A tyrosine on a β-strand stands out at this site on the sunflower (Helianthus annuus) S-protein homolog. Other aromatic residues accompany it, while nearby loops present aspartates, leucines and a lysine.

Target sequence: MKILFFLLYYLAITGDASPIPSLIADASSASSQMSDSTEKVCLWTYWSVYIINMIPDPIVVHPQSADDDLGNRRLTFGNHTDWNFCLHAFLKTLYYAHFYWKSKTAFFDVYTYHLGESYCKDGDEFFKQQRCYWIITQDGFYLTKNPNKFLIGATKLHIWS

Starting nanobody: QVQLVESGGGLVQPGGSLRLSCVDSRSISSAIRMNWYRQAPGKERELVAALFSNGKTMYADSVKGRFTISRDNAKNTVYLQMRDLKPEDTAVYYCNLLLRDPWEDDPWGQGTQVTVSS

The predicted pose of the binder on its target:
């Protein structure tokens, strides 16, 4: 089955910045896992990181920061995991992740200030929600601000080892 | 213009140990994370180990349990203790700091060669 064709078709039809229906369905579970939603007020730029699996096989992603362990996340084809954070005033926020696909692995930073500014930032508005989208393929790891264009305009930054 | 100097590389037999050092001419306390990367011939540079300023460590799966990253702030030095070395650990090892100030370039060392062969 041409999974890429169905994904591009879905993205084109919906026009959603969150192009996979499972992104919406998973939002409530991610928020309950990571944050006490009653305690966070974002006074500066509000960021989200999305990890989207476009490999026909399941993968496991383990995102973490200096202070938080977001746990292992199993993603079947077309599914995602995401989380939110406020950019710290001194720009210290950093997330990294381990990725597992069959016997292959990858390990790299999924958010830094420089990654956000270079590949993900959309507009100059201070209080606008900003999003980084990682598209995970058999060929490698692509970062984009426009997942509805799939890999068009995306940058390949890492490969499986 | 920060300069990092790596040392401690060399030739070692399989199963052996080495300790790499990285000395910063400034203060490593200005970094949010201290990193060790490696690059084997014909391969891309890969993150091997990192130490956050709060003491949290992280490692690539290929070295977990064998390598330990640490620091000595009084000496402005980051260490990578490598144990049970394998031929696939053969690479040039680079240290790198992620600075708190994103407007500064993150400094890199020149690298130190580690060769594991019988």
């Amino acid at each position: 089955m041409k999974i890429l064709f169905f994904l591009l078709y879905y993205l084109a039809i919906t026009g959603d910045a969150s192009p996979i229906p499972s992104l919406i369905a998973d939002a409530s579970s991610a928020s309950s896992q990571m944050s006490d939603s009653t305690e966070k007020v974002c006074l500066w730029t509000y960021w989200s990181v999305y990890i989207i699996n476009m490999i026909p096989d399941p993968i496991v992603v383990h995102p973490q920061s200096a202070d938080d362990d977001l746990g292992n996340r199993r993603l079947t084809f077309g599914n995602h995991t995401d989380w939110n954070f406020c950019l710290h005033a001194f720009l210290k926020t950093l997330y990294y992740a381990h990725f597992y696909w069959k016997s292959k692995t990858a390990f790299f930073d999924v958010y830094t200030y420089h990654l956000g500014e270079s590949y993900c930032k959309d507009g100059d508005e201070f209080f606008k929600q900003q999003r980084c989208y990682w598209i995970i393929t058999q060929d490698g790891f692509y970062l984009t601000k426009n997942p509805n264009k799939f890999l068009i305009g995306a940058t390949k930054l890492h490969i499986w080892s | 213009q920060v300069q990092l100097v790596e040392s401690g590389g060399g030739l070692v037999q399989p199963g052996g140990s080495l300790r790499l050092s990285c000395v910063d001419s400034r203060s490593i306390s200005s970094a949010i994370r201290m990193n060790w990367y490696r690059q084997a011939p014909g391969k891309e540079r890969e993150l091997v180990a990192a130490l956050f300023s709060n003491g949290k460590t992280m490692y690539a799966d290929s070295v977990k349990g064998r390598f330990t990253i640490s620091r000595d702030n009084a000496k402005n030095t980051v260490y990578l203790q490598m144990r049970d070395l394998k031929p696939e650990d053969t690479a040039v090892y680079y240290c790198n700091l992620l600075l708190r100030d994103p407007w500064e370039d993150d400094p890199w060392g020149q690298g130190t060669q580690v060769t594991v062969s019988s």

All structures and outcomes here come from a structure prediction model, so real binding may differ. Numbering runs sequentially along each chain and follows no antibody scheme. Each mutant is built from and compared with the reference, the best design so far.

## Mutant 1

Problem: What happens when the starting binder takes R33L in CDR1 and N54K in CDR2?

Solution: Predicted binding is greatly reduced, and neither change is kept. Binder R33 lies against target L94 and forms a salt bridge with D109, while binder N54 hydrogen-bonds to target D67 and the A66 backbone. The mutant cannot be placed reliably. Losing those polar partnerships may explain this, but the two changes cannot be separated.

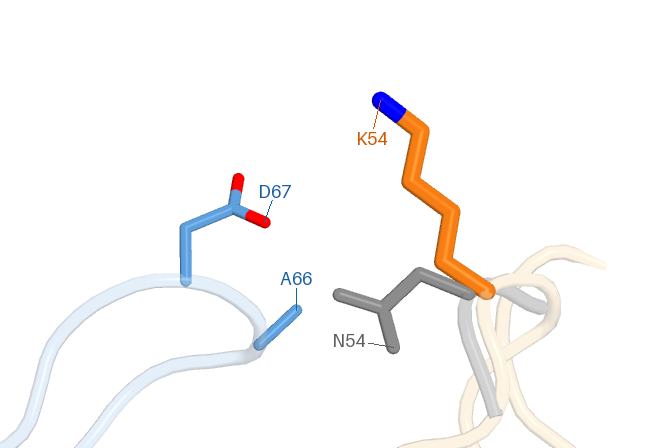
N54K overlaid on the reference pose near target A66 and D67, with the old side chain gray, the new one orange and target residues blue. The close-ups each come from a single predicted structure, whose polar contacts are dashed; the discussion ignores those that don't recur across predictions.

## Mutant 2

Problem: How does the binder fare with I32Y in CDR1 and Y59R in CDR2?

Solution: Predicted binding is improved, and this mutant becomes the reference. Binder I32 touches only target K92; tyrosine keeps that contact, reaches L94 and hydrogen-bonds to the K92 backbone. Binder position 59 loses its backbone hydrogen bond to target H98, while binder D61 gains a bond to that histidine. The larger ring at 32 plausibly helps, though neither change is tested alone.

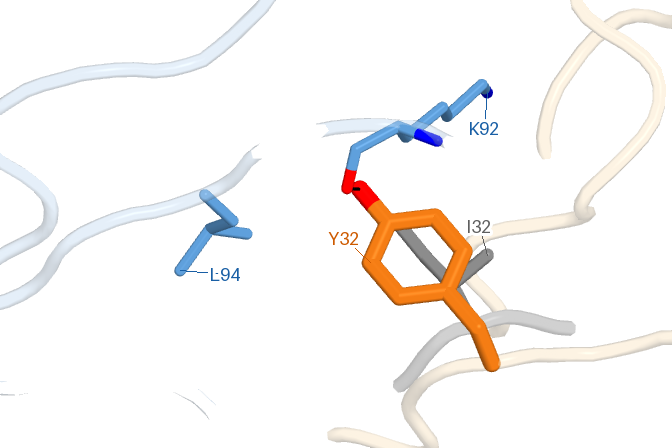
I32Y beside target K92 and L94.

## Mutant 3

Problem: What does D101G in CDR3 do?

Solution: Computed binding goes down sharply, so D101 stays. This aspartate has no lasting contact with the target, yet the mutant finds no dependable pose. Contacts do not explain the loss; glycine may loosen the loop.

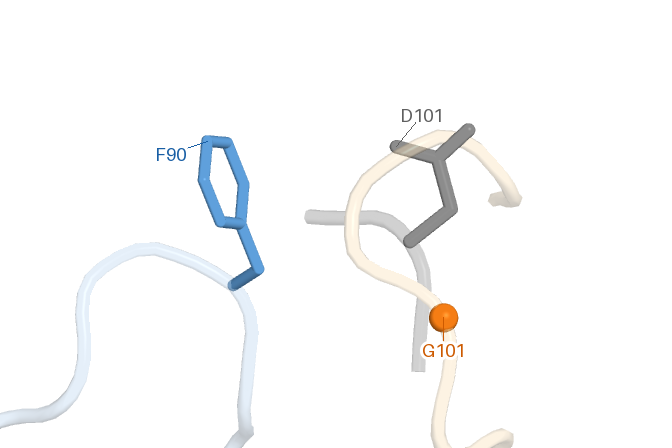
D101G with target F90.

## Mutant 4

Problem: What follows from L99M, also in CDR3?

Solution: By the model, the mutant is far less likely to bind, and it is dropped. Binder L99 makes no consistent target contact, but with methionine the binder's placement becomes uncertain. The cause is unclear, though branched leucine might support the loop's shape.

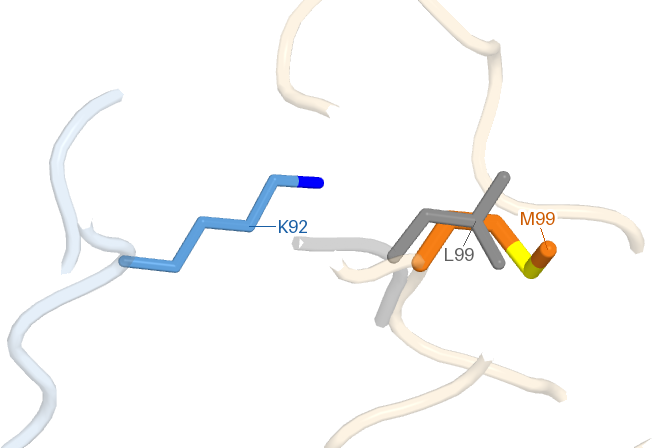
L99M with target K92.

## Mutant 5

Problem: How does Y32R in CDR1 affect the design?

Solution: Predicted binding is much reduced, and Y32 remains. The tyrosine rests on target K92 and L94 and bonds to the K92 backbone, whereas the arginine mutant has no trustworthy pose. A positive charge probably sits poorly beside that lysine.

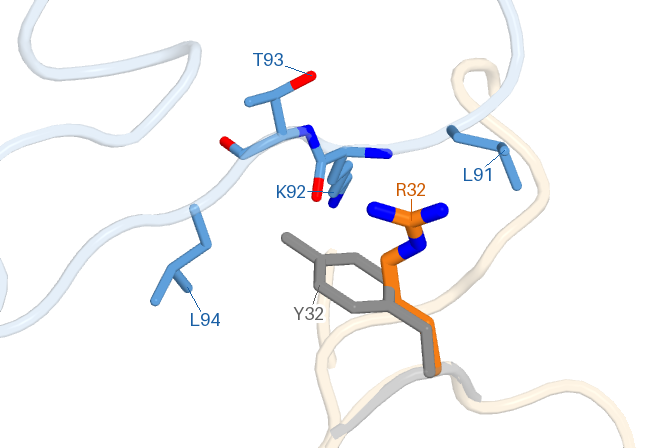
Y32R overlaid on the reference pose near target L91, K92, T93 and L94.

## Mutant 6

Problem: What is the effect of F52K in CDR2?

Solution: Computed binding falls steeply, so the change is discarded. Binder F52 nestles against target A66, L94 and Y96. With lysine, the model cannot settle on a complex, presumably because a flexible, charged chain is a poor match for this largely nonpolar patch.

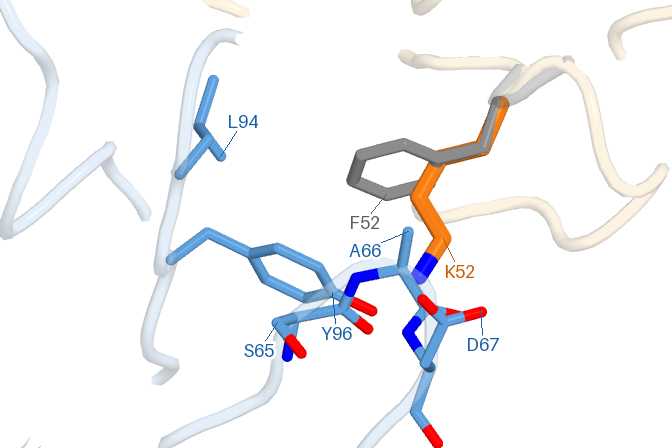
F52K overlaid on the reference pose near target A66, L94 and Y96.

## Mutant 7

Problem: What does R33Q in CDR1 bring?

Solution: Predicted binding is essentially unchanged, and the reference stands. The binder adopts a different pose, however. In place of arginine's contacts with target L94 and D109, glutamine hydrogen-bonds to the backbone of target F127 and Q129 and leans on K128. The tie therefore does not show that glutamine can replace arginine in the original pose.

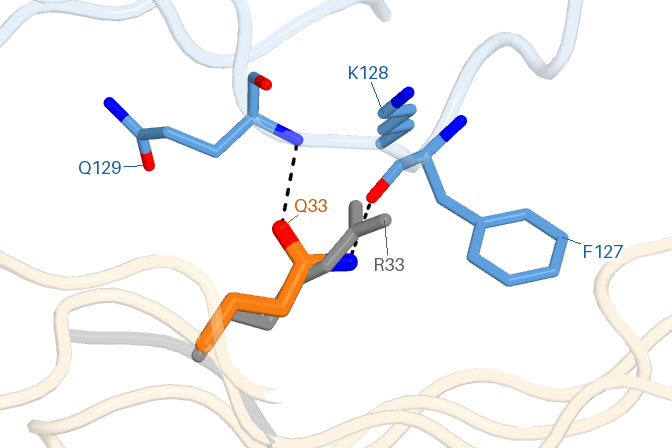
R33Q near target F127, K128 and Q129, with the old binder overlaid on the new pose.

## Mutant 8

Problem: What happens with R100G in CDR3?

Solution: Computed binding goes up greatly, making this the reference. Binder R100 only grazes target F90 and K92, and glycine only grazes L91 and K92, so direct contacts explain little. In the starting design, the arginine's positive charge lies close to that of K92. Removing it may relieve repulsion or let the loop settle more easily.

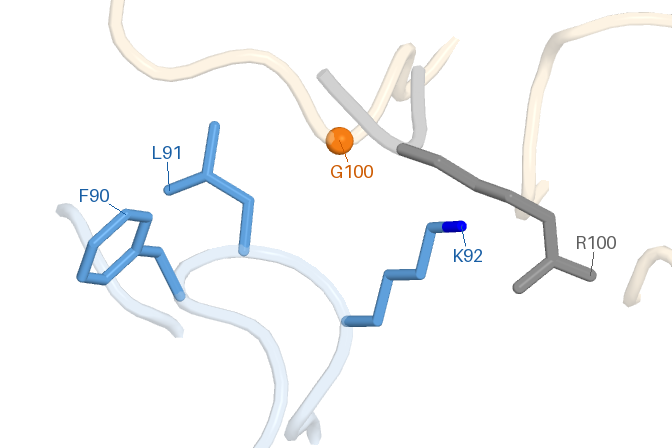
R100G near target F90, L91 and K92.

## Mutant 9

Problem: How does the design respond to M58D in CDR2?

Solution: Predicted binding is improved, and D58 joins the reference. Methionine lies against target Y96 and F107. Aspartate preserves those contacts, also meets H98, and hydrogen-bonds to Q64, Y96 and H98. This aromatic patch offers polar groups, which a carboxylate seems to use better than methionine can.

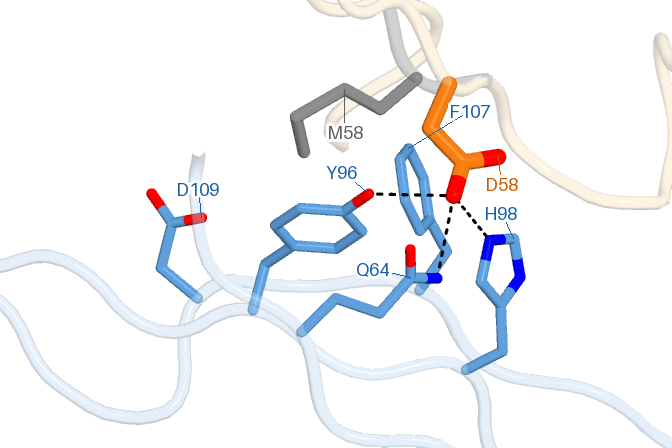
M58D among target Q64, Y96, H98, F107 and D109.

## Mutant 10

Problem: What comes of N54D in CDR2?

Solution: The model rates this mutant much less likely to bind, so N54 is retained. The hydrogen bonds to target D67 and the A66 backbone disappear, leaving a faint touch on A66. Binder F52 also loses target S65, although binder Y32 gains a bond to the K92 backbone. Aspartate lacks asparagine's hydrogen-bond donor and probably repels D67.

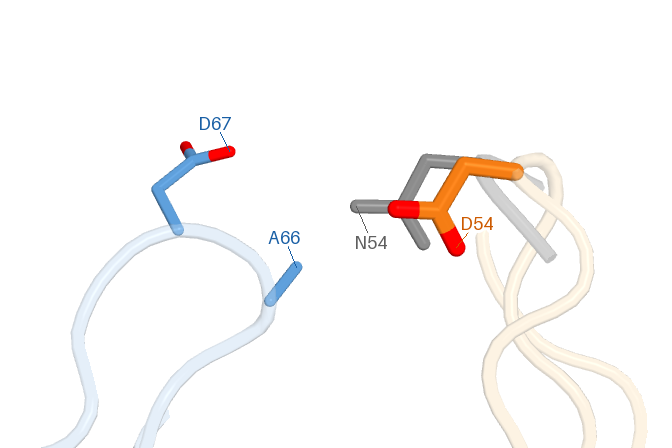
N54D beside target A66 and D67.

## Mutant 11

Problem: How does F52V in CDR2 compare with the reference?

Solution: Predicted binding is strongly reduced, and F52 stays. Phenylalanine spans target S65, A66, L94 and Y96, but valine reaches only A66. Binder N54 and D58 lose their respective hydrogen bonds to target D67 and Y96, and binder K56 parts from A66. Nonpolar character alone appears insufficient; the ring may also hold its neighbours in position.

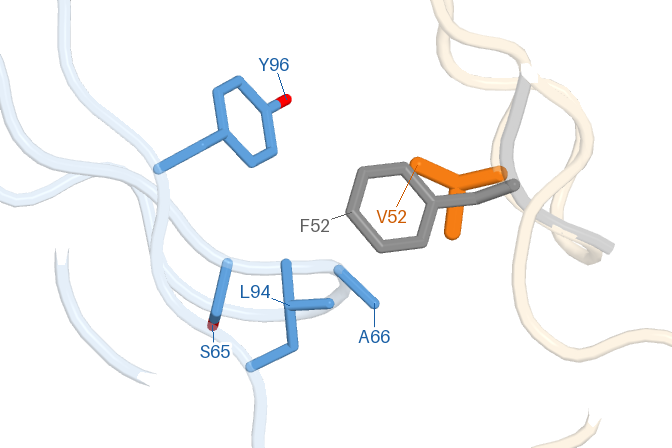
F52V with target S65, A66, L94 and Y96.

## Mutant 12

Problem: What results from pairing R33Y in CDR1 with L98V in CDR3?

Solution: Computed binding drops a long way, and both changes are set aside. No reliable pose emerges. Tyrosine cannot reproduce arginine's salt bridge to target D109, while binder L98, which merely brushes target L94, might support CDR3. Either change could be responsible.

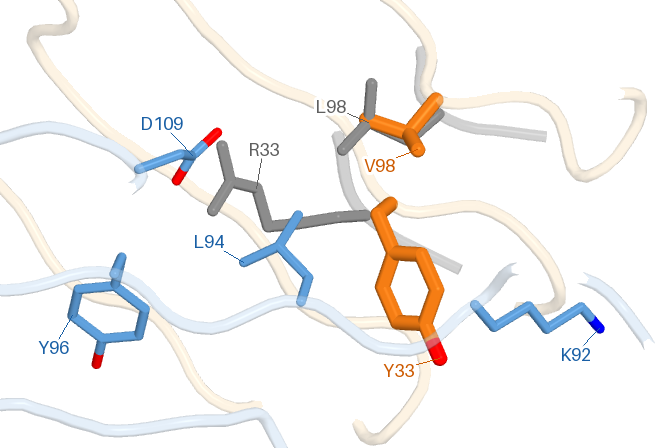
R33Y and L98V overlaid on the reference pose near target K92, L94, Y96 and D109.

## Mutant 13

Problem: What do F52Y and D58N do together in CDR2?

Solution: They greatly reduce predicted binding and are not kept. Binder Y52 retains target A66 and Y96 but loses S65 and L94, and binder N58 lacks the bond to Q64. Binder Y32 also loses target L94, and N54 its bond to D67, though binder R59 gains a backbone bond to H98. The added hydroxyl, the lost charge or both may disturb the fit.

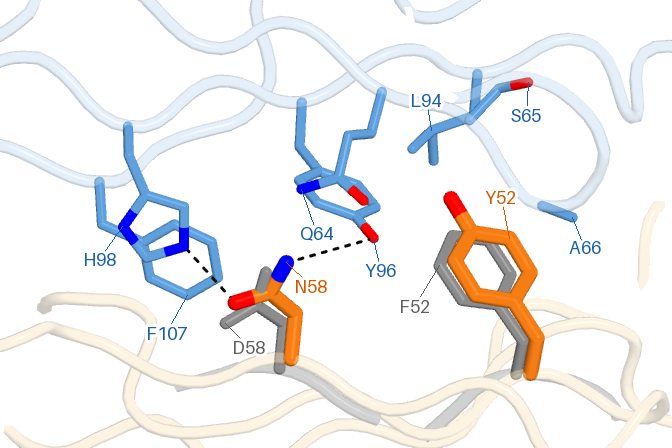
F52Y and D58N with target Q64, S65, A66, L94, Y96, H98 and F107.

## Mutant 14

Problem: What is the outcome of R59K in CDR2?

Solution: Computed binding stays about level, so R59 remains. Both residues only skim target H98 and F107, which suggests that little depends on the shape of this side chain.

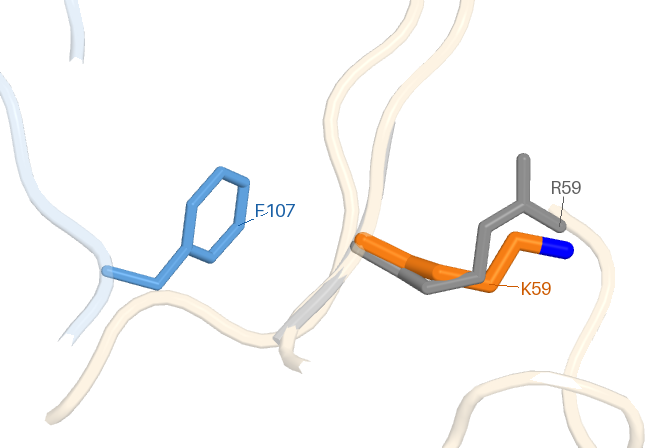
R59K near target F107.

## Mutant 15

Problem: What does R33L in CDR1 do on its own?

Solution: Predicted binding is far lower, and the reference keeps R33. The mutant's pose is uncertain. Leucine could in principle touch target L94 as arginine does, but it cannot pair with D109, suggesting that the salt bridge helps secure this pose.

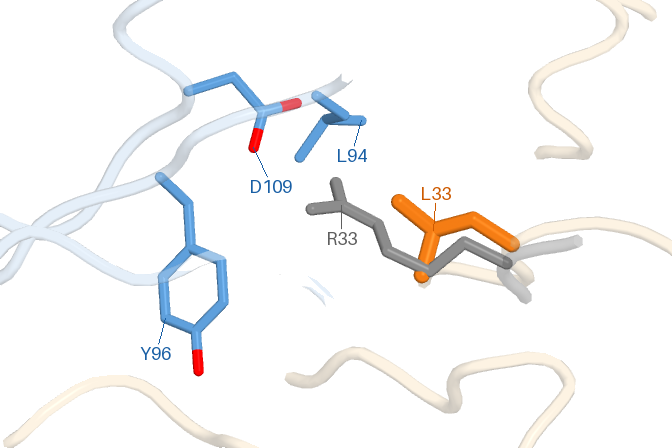
R33L overlaid on the reference pose near target L94, Y96 and D109.

## Mutant 16

Problem: How do F52W and D58N fare together in CDR2?

Solution: Computed binding goes down heavily, and neither is carried forward. Tryptophan covers target A66, L94 and Y96 but misses S65, and binder Y32 loses L94. Binder N58 keeps target Y96 and F107 but gives up Q64 and H98. Because D58N accompanies both F52Y and F52W, neither larger ring can be judged alone.

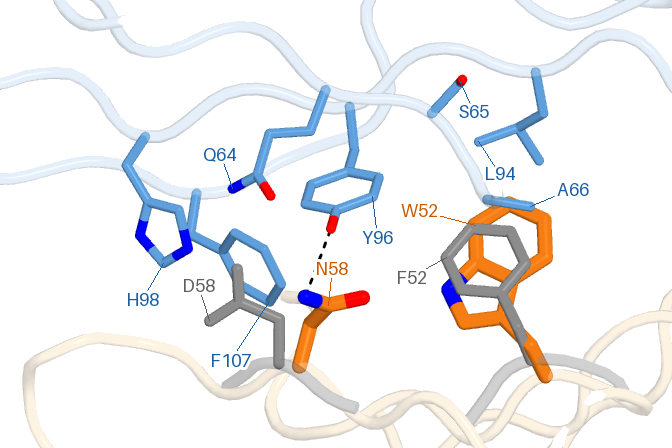
F52W and D58N with target Q64, S65, A66, L94, Y96, H98 and F107.

## Mutant 17

Problem: What happens with R59F in CDR2?

Solution: Predicted binding is roughly unchanged, and the reference holds. Like arginine, phenylalanine hardly engages target H98 and F107. Elsewhere, binder Y32 gains a bond to the target K92 backbone and binder E44 meets target I159, while binder F52 loses S65, with no clear net effect.

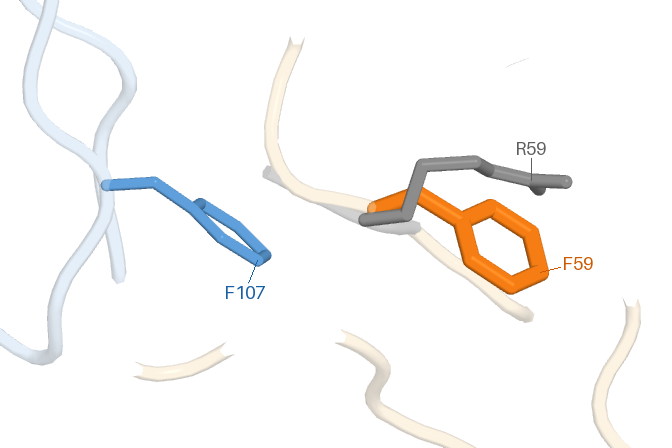
R59F near target F107.

## What the predictions favor

The best design carries I32Y, M58D, Y59R and R100G. Its predicted binding is greatly improved over the start, and the model is confident in its interface.

Final sequence: QVQLVESGGGLVQPGGSLRLSCVDSRSISSAYRMNWYRQAPGKERELVAALFSNGKTDRADSVKGRFTISRDNAKNTVYLQMRDLKPEDTAVYYCNLLLGDPWEDDPWGQGTQVTVSS

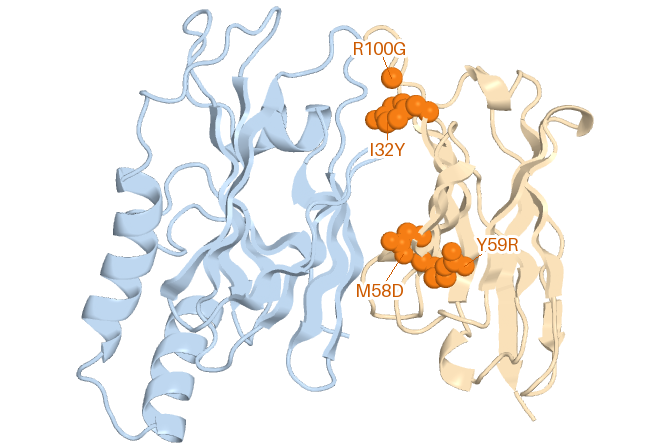
The final complex, with the target pale blue, the binder pale orange and side chains that differ from the start as orange spheres.

The predictions favor an interface carried largely by CDR2. They prefer phenylalanine at 52 against target A66, L94 and Y96, asparagine at 54 bonding to target D67, and aspartate at 58 bonding to target Q64, Y96 and H98. In CDR1, they favor arginine at 33 paired with target D109 and, less certainly, tyrosine at 32 against target K92 and L94. Binder L47, K56, A60, D61 and P102 add contacts, but no mutant tests them.

Binder position 59 accepts arginine, lysine or phenylalanine. CDR3 does better with glycine than arginine at 100, and with L99 and D101 left in place despite their lack of steady contacts. By the model, a binder should avoid positive charge near target K92, negative charge beside target D67, leucine at 33, and a small or charged side chain at 52.